Biochemist: The target is a GNAT-family acetyltransferase from Solirubrobacter, with this sequence: MRIRHVRAHEAERLREIRLRSLATDPDAFGATFEGDASRPADWWERGARRSEQGGQRTFVIVDDADRWLGMALVRPDDESPGDAVINAMWVAPEARRQGMGRALLEACVEWAGERRFRAVNLAVRISNAPARAAYAAAGFAFERAERDEYRLKRRLV

The starting minibinder is: MKKYKTKEEAEKAFKKFAEKFAEWYFDGENEEELLKLFRELYDYFKKYDPEEFESYYEYLKDLLD

This is the structural model for those sequences.
């Protein structure tokens, strides 16, 4: 298994992995399967183009058969200018505990560092103690609570 | 059964457990030590932080005897 980014022509595969994540772990996300399934094709096409062209990036876990087994989106954080934010972080059950979740996070952090962002932000459900422990070990520290989530930050400078 | 003499001692043990959990969570490593630490903290979790205990238990239950 390895990490690569979504290419401009891969919009349908981007839709498929996103919907799989929502179907498999619906409680991990604010978005819903039904909400994202109803998005028009051009919405996914824009996401795939943005990943290839820059300004944001969608990383995927791929195996030797080019099956997609995980994803993460990193982009400028509109709520915290000068920072990046990770969204849609997911690893398929069959790819877990093999270093790929850490590899996804580090790919996002590396992308943000190359673009000179000051930090990388993410949100995690307060009730999800295992994910909080995992993000803490990956260098993400508590910044604030907001509704049912903690907002975590990993500083790059 | 492990007994903790101070709040600080229990918090230190929990920090170590959380670090080992993260190593297992990401990499599948240190499973034996992780389970040992989880068992040592079992009564502490159930008494003082049952919601956090349940969250970790859902990940570990198939590995426990």
């Amino acid at each position: 298994m390895r990490i690569r980014h979504v290419r401009a022509h891969e919009a349908e595969r981007l839709r498929e992995i996103r919907l799989r994540s929502l179907a498999t772990d619906p409680d991990a996300f604010g978005a819903t399967f039904e909400g994202d399934a109803s998005r028009p094709a051009d919405w996914w096409e824009r996401g795939a183009r943005r990943s290839e062209q820059g300004g944001q990036r969608t990383f995927v876990i791929v195996d030797d058969a080019d099956r997609w087994l995980g994803m993460a989106l990193v982009r400028p954080d509109d709520e915290s200018p000068g920072d990046a934010v990770i969204n849609a972080m997911w690893v398929a059950p069959e790819a877990r505990r093999q270093g790929m979740g850490r590899a996804l996070l580090e790919a996002c952090v590396e992308w943000a560092g190359e673009r000179r962002f000051r930090a990388v932000n993410l949100a995690v459900r307060i009730s999800n103690a295992p994910a909080r422990a995992a993000y803490a070990a990956a260098g993400f520290a508590f910044e604030r609570a907001e509704r049912d989530e903690y907002r975590l930050k990993r500083r790059l400078v | 059964m492990k007994k903790y003499k101070t709040k600080e001692e229990a918090e230190k043990a929990f920090k170590k457990f959380a670090e080992k959990f993260a190593e297992w969570y990401f990499d599948g490593e240190n499973e034996e030590e992780l389970l040992k630490l989880f068992r040592e903290l079992y009564d502490y979790f159930k008494k003082y932080d049952p919601e956090e205990f349940e969250s970790y238990y859902e990940y570990l239950k198939d590995l426990l005897d």

Structural biologist: Every structure and every shift in binding discussed here is computed rather than measured.

Biochemist: What does F26Q, in the binder's first helix, do?

Structural biologist: F26 packs against target G101, R102, L105, A134 and A138, and its backbone hydrogen-bonds to target Q98 and G99. The variant is a much poorer predicted binder than the starting design, our reference. No reliable pose emerges; a polar amide probably suits this largely nonpolar pocket badly.

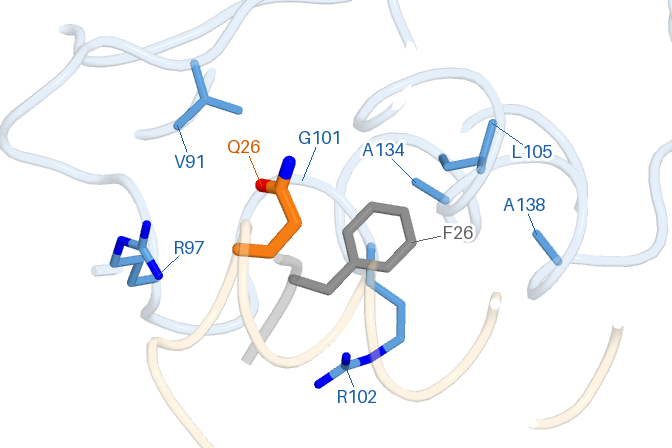
F26Q near target G101, R102, L105 and A134, with the old side chain gray, the new one orange and target residues blue. Only one of the repeated predictions is pictured each time, with dashes for its possible hydrogen bonds; the text counts only contacts that most of the models share.

Biochemist: And F26D with G28A and S55I?

Structural biologist: Besides the pocket residue, this alters loop residue G28, backbone-bonded to target R97, and third-helix S55, which hydrogen-bonds to the backbone of target S127 and A129 and touches P130. Predicted affinity is far lower, and the pose is uncertain. Burying a charge could be costly, but the three effects cannot be separated.

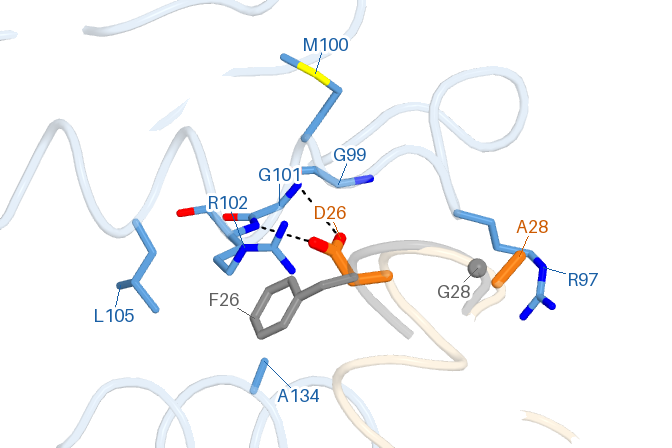
F26D and G28A beside target R97, G99, R102 and L105.

Biochemist: Suppose F26Y keeps a ring in the pocket?

Structural biologist: It underperforms in silico and cannot be placed confidently. The added hydroxyl may find no partner among those nonpolar surfaces.

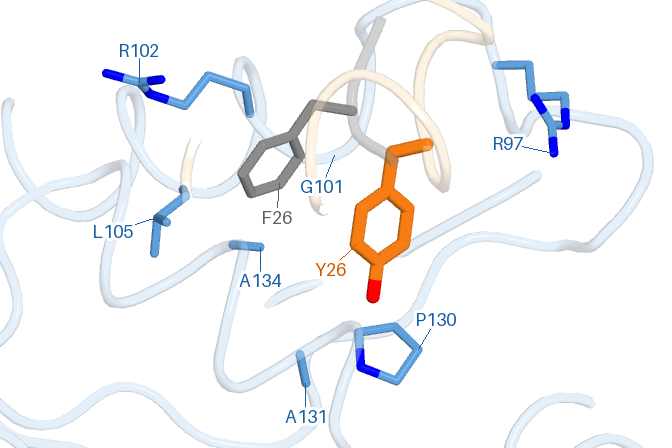
F26Y with target G101, R102, L105 and A134.

Biochemist: How about F26M, S55L and Y59F together?

Structural biologist: Y59, like S55, rests on target P130 from the third helix. The variant is inferior by the score, with no dependable pose. It gives up the pocket ring and two hydroxyls, and any of these losses could matter.

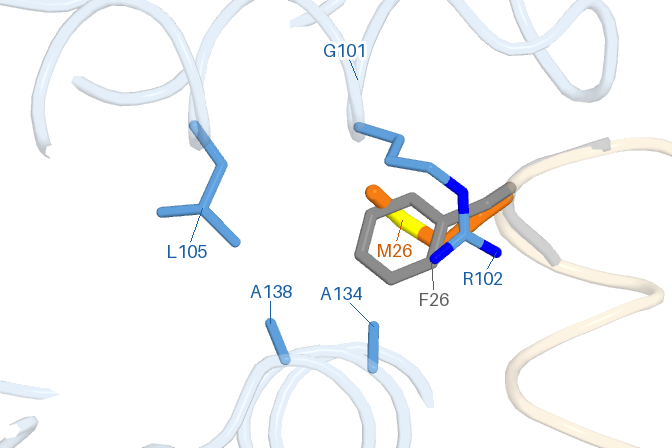
F26M among target G101, R102, L105 and A134.

Biochemist: What about A22E with F26L?

Structural biologist: A22, a turn before the pocket residue, only grazes target R102, A133, A134 and A137. This is a much poorer predicted binder, and its placement is unresolved. Glutamate may sit badly against the alanines, and leucine may underfill the pocket.

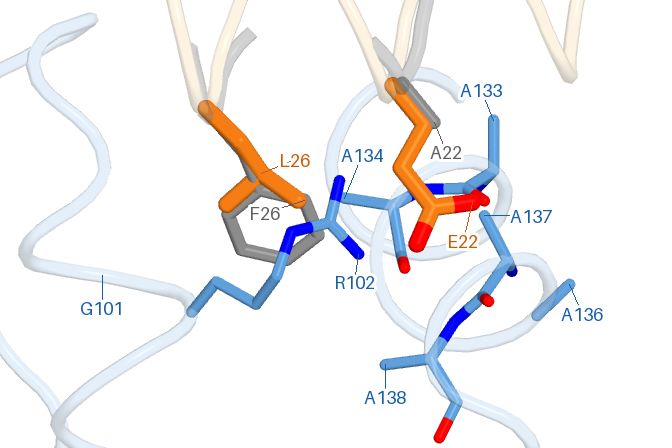
F26L and A22E, laid onto the earlier design's pose, near target R102, A133, A134 and A137.

Biochemist: And S55H alone?

Structural biologist: The serine bonds to the target backbone at S127 and A129. Predicted affinity is lower with histidine. There is no trustworthy pose, but a ring may be too bulky for so close an approach.

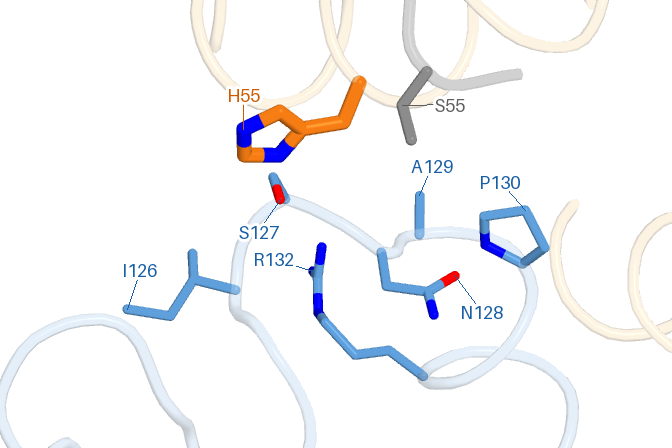
S55H beside target S127, A129 and P130.

Biochemist: What happens with A18M and A22D?

Structural biologist: Both first-helix alanines contact the target only lightly, A18 at A133. The pair underperforms badly in silico, leaving the binding mode unclear. Aspartate facing the target's alanine patch is a plausible cause, though methionine may contribute.

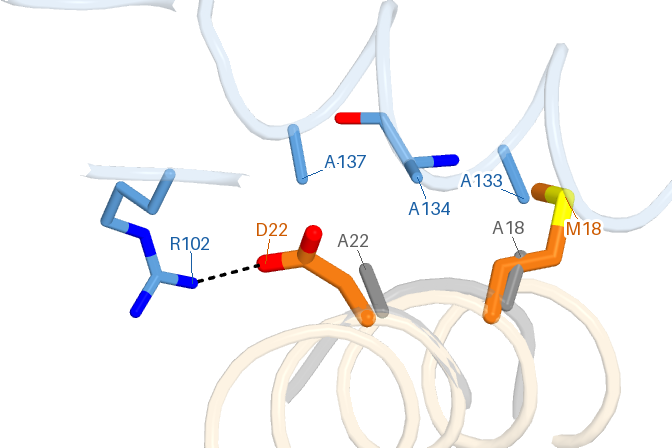
A22D and A18M near target A133, A134 and A137.

Biochemist: What does F26W do in the pocket around target L105?

Structural biologist: It gives a far better predicted binder, which becomes the reference. W26 still packs on target G101, R102, L105 and A134, now reaches M89 and Y135, and hydrogen-bonds to the A134 backbone. The indole apparently fills the pocket more fully, and its NH can donate a bond that phenylalanine cannot.

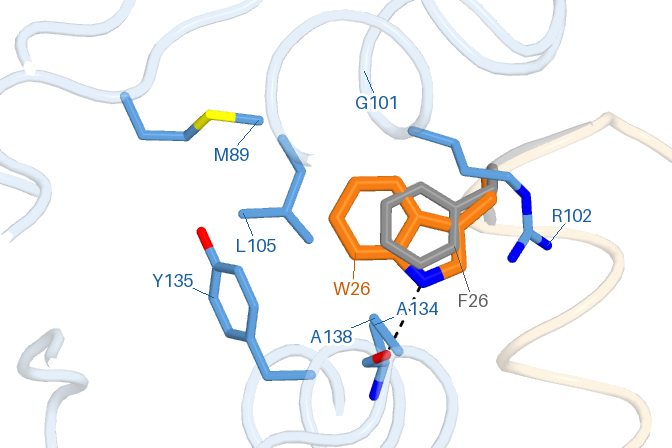
F26W among target M89, L105, A134 and Y135.

Biochemist: From there, Y25W, G28Y and S55T?

Structural biologist: In this reference, Y25 lies against target A134, both Y25 and G28 hydrogen-bond with target R97, and S55 touches target P130. The variant is far inferior by the score, with no settled pose. All three side chains grow, so crowding is possible, especially at the loop glycine.

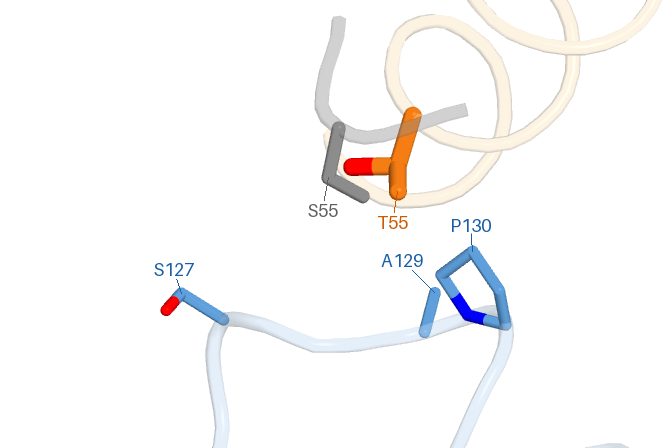
S55T beside target S127, A129 and P130.

Biochemist: And F21Y, in the first helix?

Structural biologist: F21 packs on target P130. With tyrosine, predicted affinity is lower. That packing persists, while binder S55 gains a bond to the target A129 backbone and binder Y25 loses its bond to target R97. The contacts offer no clear explanation.

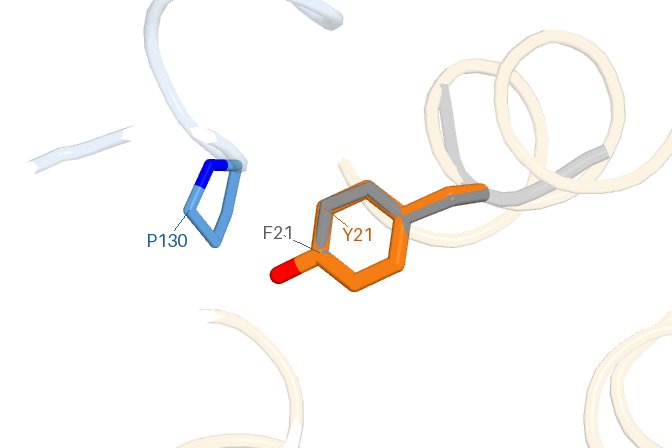
F21Y against target P130.

Biochemist: How does W26L with S55V and Y59M fare?

Structural biologist: W26 fills the pocket, and the other two rest on target P130. The variant is a much poorer predicted binder. V55 and M59 still touch that proline, but L26 loses target M89, L105, Y135 and the A134 hydrogen bond. An underfilled pocket is the likeliest reason, though it is not isolated here.

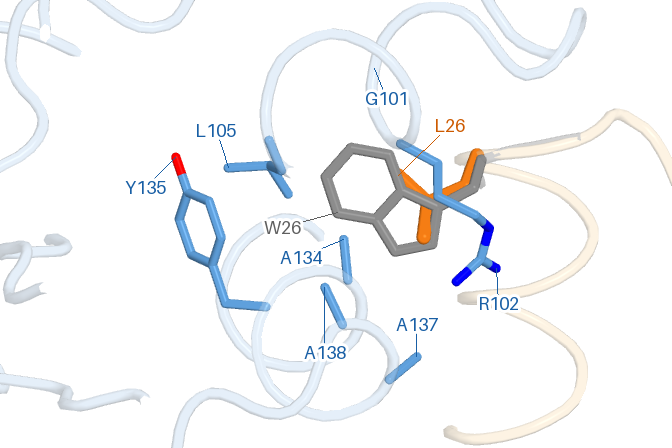
W26L near target G101, R102, L105 and A134.

Biochemist: What about Y25A with Y56E?

Structural biologist: Y25 contacts target R97 and A134, while third-helix Y56 covers target A129 and P130. The variant underperforms heavily in silico and has no convincing pose. Removing both rings presumably strips nonpolar cover from this target helix.

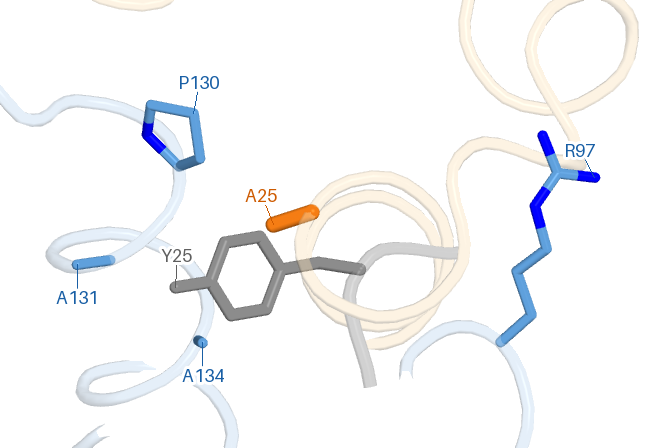
Y25A near target R97, P130 and A134.

Biochemist: And F21M with E52Y?

Structural biologist: F21 meets target P130, and third-helix E52 meets target A129. This one is inferior by the score. M21 touches target P130 and A133, but Y52 merely brushes target R132. Losing an acid near that arginine may hurt, as may losing the ring at 21.

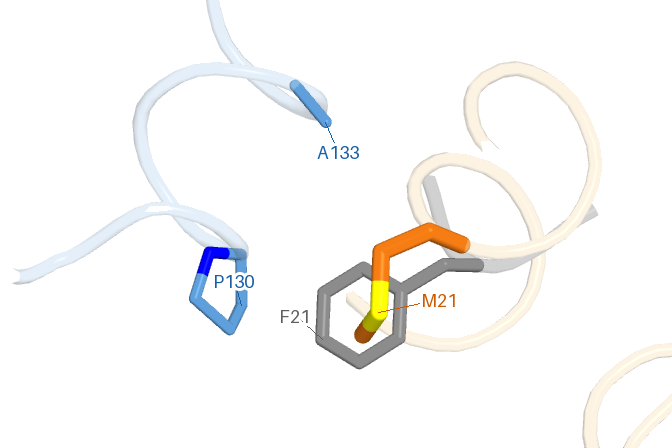
F21M beside target P130 and A133.

Biochemist: What does A22Y do alone?

Structural biologist: The alanine just skims target A133, A134 and A137. Predicted affinity is much lower with tyrosine. Y22 packs on target A134 and A137, but binder W26 loses target M89 and binder Y56 loses target A129. The large ring may wedge the surfaces apart.

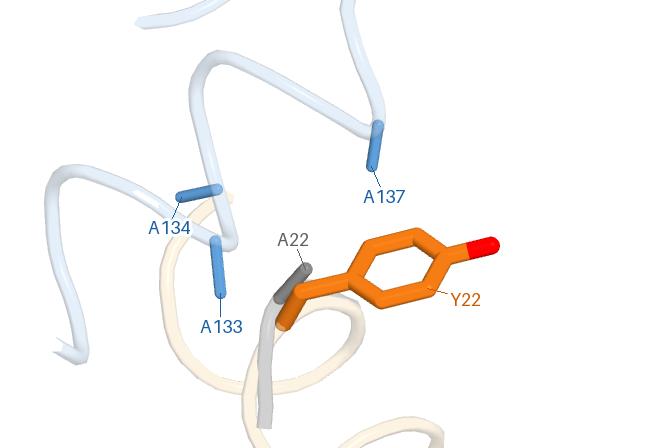
A22Y facing target A133, A134 and A137.

Biochemist: And A22V with W24F?

Structural biologist: A22 faces those same alanines, and first-helix W24 lies against target R97. The variant outperforms in silico and becomes the reference. V22 packs on target A133 and A137, F24 retains the arginine contact, and binder E52 gains a salt bridge to target R132, although W26 loses its M89 contact and A134 bond. Valine plausibly fills a shallow gap, but either change could be responsible.

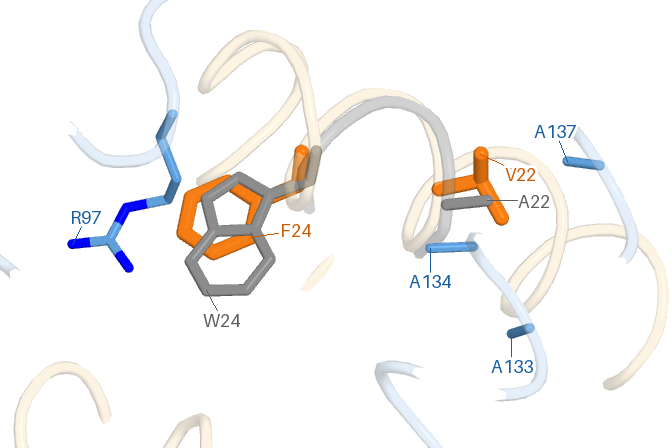
A22V and W24F with target R97, A133 and A137.

Biochemist: What comes of F24W, Y25E and E52D?

Structural biologist: F24 touches target R97, Y25 covers target P130 and A134, and E52 pairs with target R132. The result is a far poorer predicted binder. W24 and D52 keep those partners, while E25 forms a salt bridge to target R97 but gives up the tyrosine's packing. The new charge pair may not repay the lost nonpolar contact.

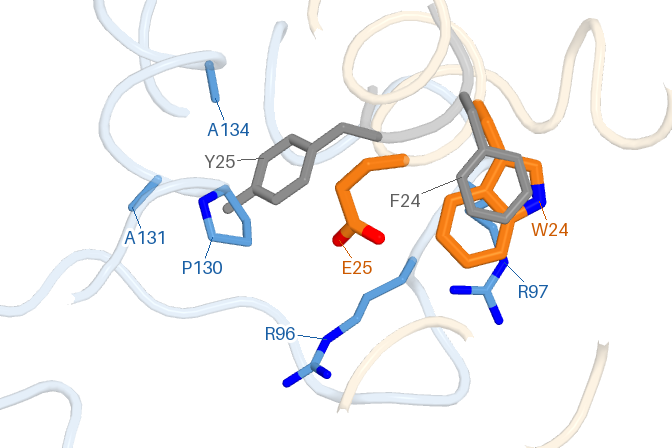
Y25E and F24W near target R97, P130 and A134.

Biochemist: How about F21V, Y25M and D27R?

Structural biologist: F21 and Y25 share target P130, and D27, ending the first helix, forms a salt bridge with target R102. Predicted affinity is lower. V21 and M25 still reach the proline, but R27 hardly contacts the target's R97–G99 loop, and the bridge is gone. Repulsion from the target's arginines may add to the loss of two rings.

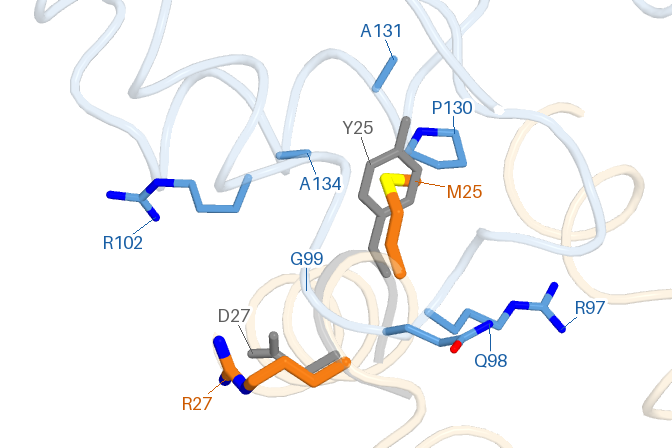
Y25M and D27R near target R97, R102 and P130.

Biochemist: And D27N, Y56F and Y59S?

Structural biologist: D27 pairs with target R102, Y56 packs on target A129 and P130, and Y59 touches P130 and hydrogen-bonds to target R97. The variant is markedly inferior by the score. F56 preserves its packing, but N27 loses the salt bridge, and S59 leaves the proline while still bonding to R97. Those two losses are the likelier causes.

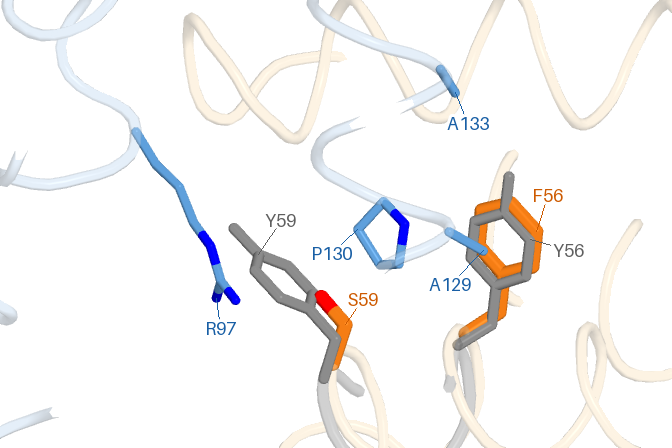
Y56F and Y59S beside target R97, A129 and P130.

Biochemist: What about F14Y, E40N and E52D?

Structural biologist: F14 in the first helix and E40 in the second make no lasting target contact; E52 pairs with target R132. This variant is a better predicted binder and becomes the reference. D52 keeps the salt bridge and adds packing on target A129, while Y14 and N40 stay off the interface. The shorter acid may fit more snugly, but it also appeared in an underperforming variant, and the other changes could act through the fold.

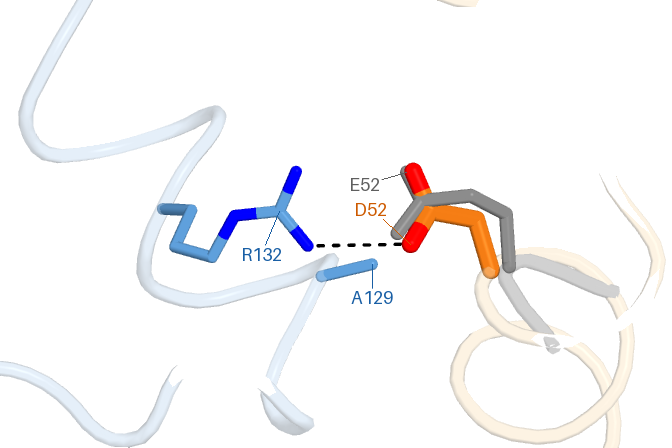
E52D with target A129 and R132.

Biochemist: Which design is best overall?

Structural biologist: That one, carrying F14Y, A22V, W24F, F26W, E40N and E52D. Its predicted affinity is far higher than the starting design's, and its interface is modelled with confidence.

Its sequence is: MKKYKTKEEAEKAYKKFAEKFVEFYWDGENEEELLKLFRNLYDYFKKYDPEDFESYYEYLKDLLD

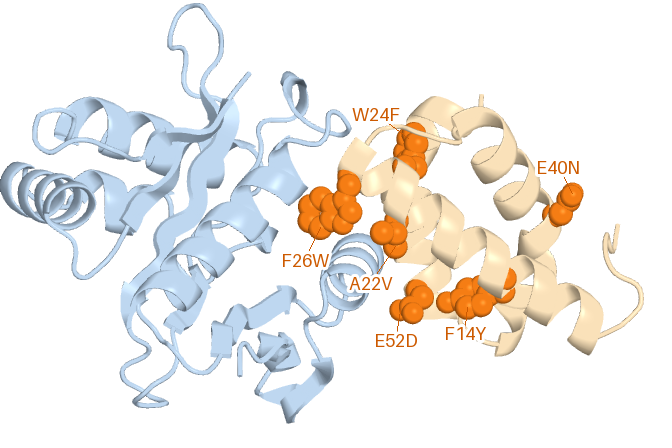
The final complex, target pale blue and binder pale orange, with side chains that differ from the start as orange spheres.

Biochemist: So what does this target want from a binder?

Structural biologist: The predictions favor, above all, tryptophan at binder position 26, in the pocket formed by target G101, R102, L105 and A134, with the binder's backbone at 26 and 28 bonding to the target's R97–G99 loop. They favor aromatic rings at 21, 25, 56 and 59 around target P130, a modest nonpolar residue such as valine at 22, and a ring at 24 against target R97. Acids at 27 and 52 complement target R102 and R132, and a small serine at 55 reaches the target backbone.

They disfavor smaller or more polar residues at 26, tyrosine at 21, acids or a large ring at 22, added bulk at 28 or 55, and loss of the ring at 25 or the acid at 27. The evidence is firmest at 21, 22, 26 and 55, where single changes were compared; the rest is inferred from combinations.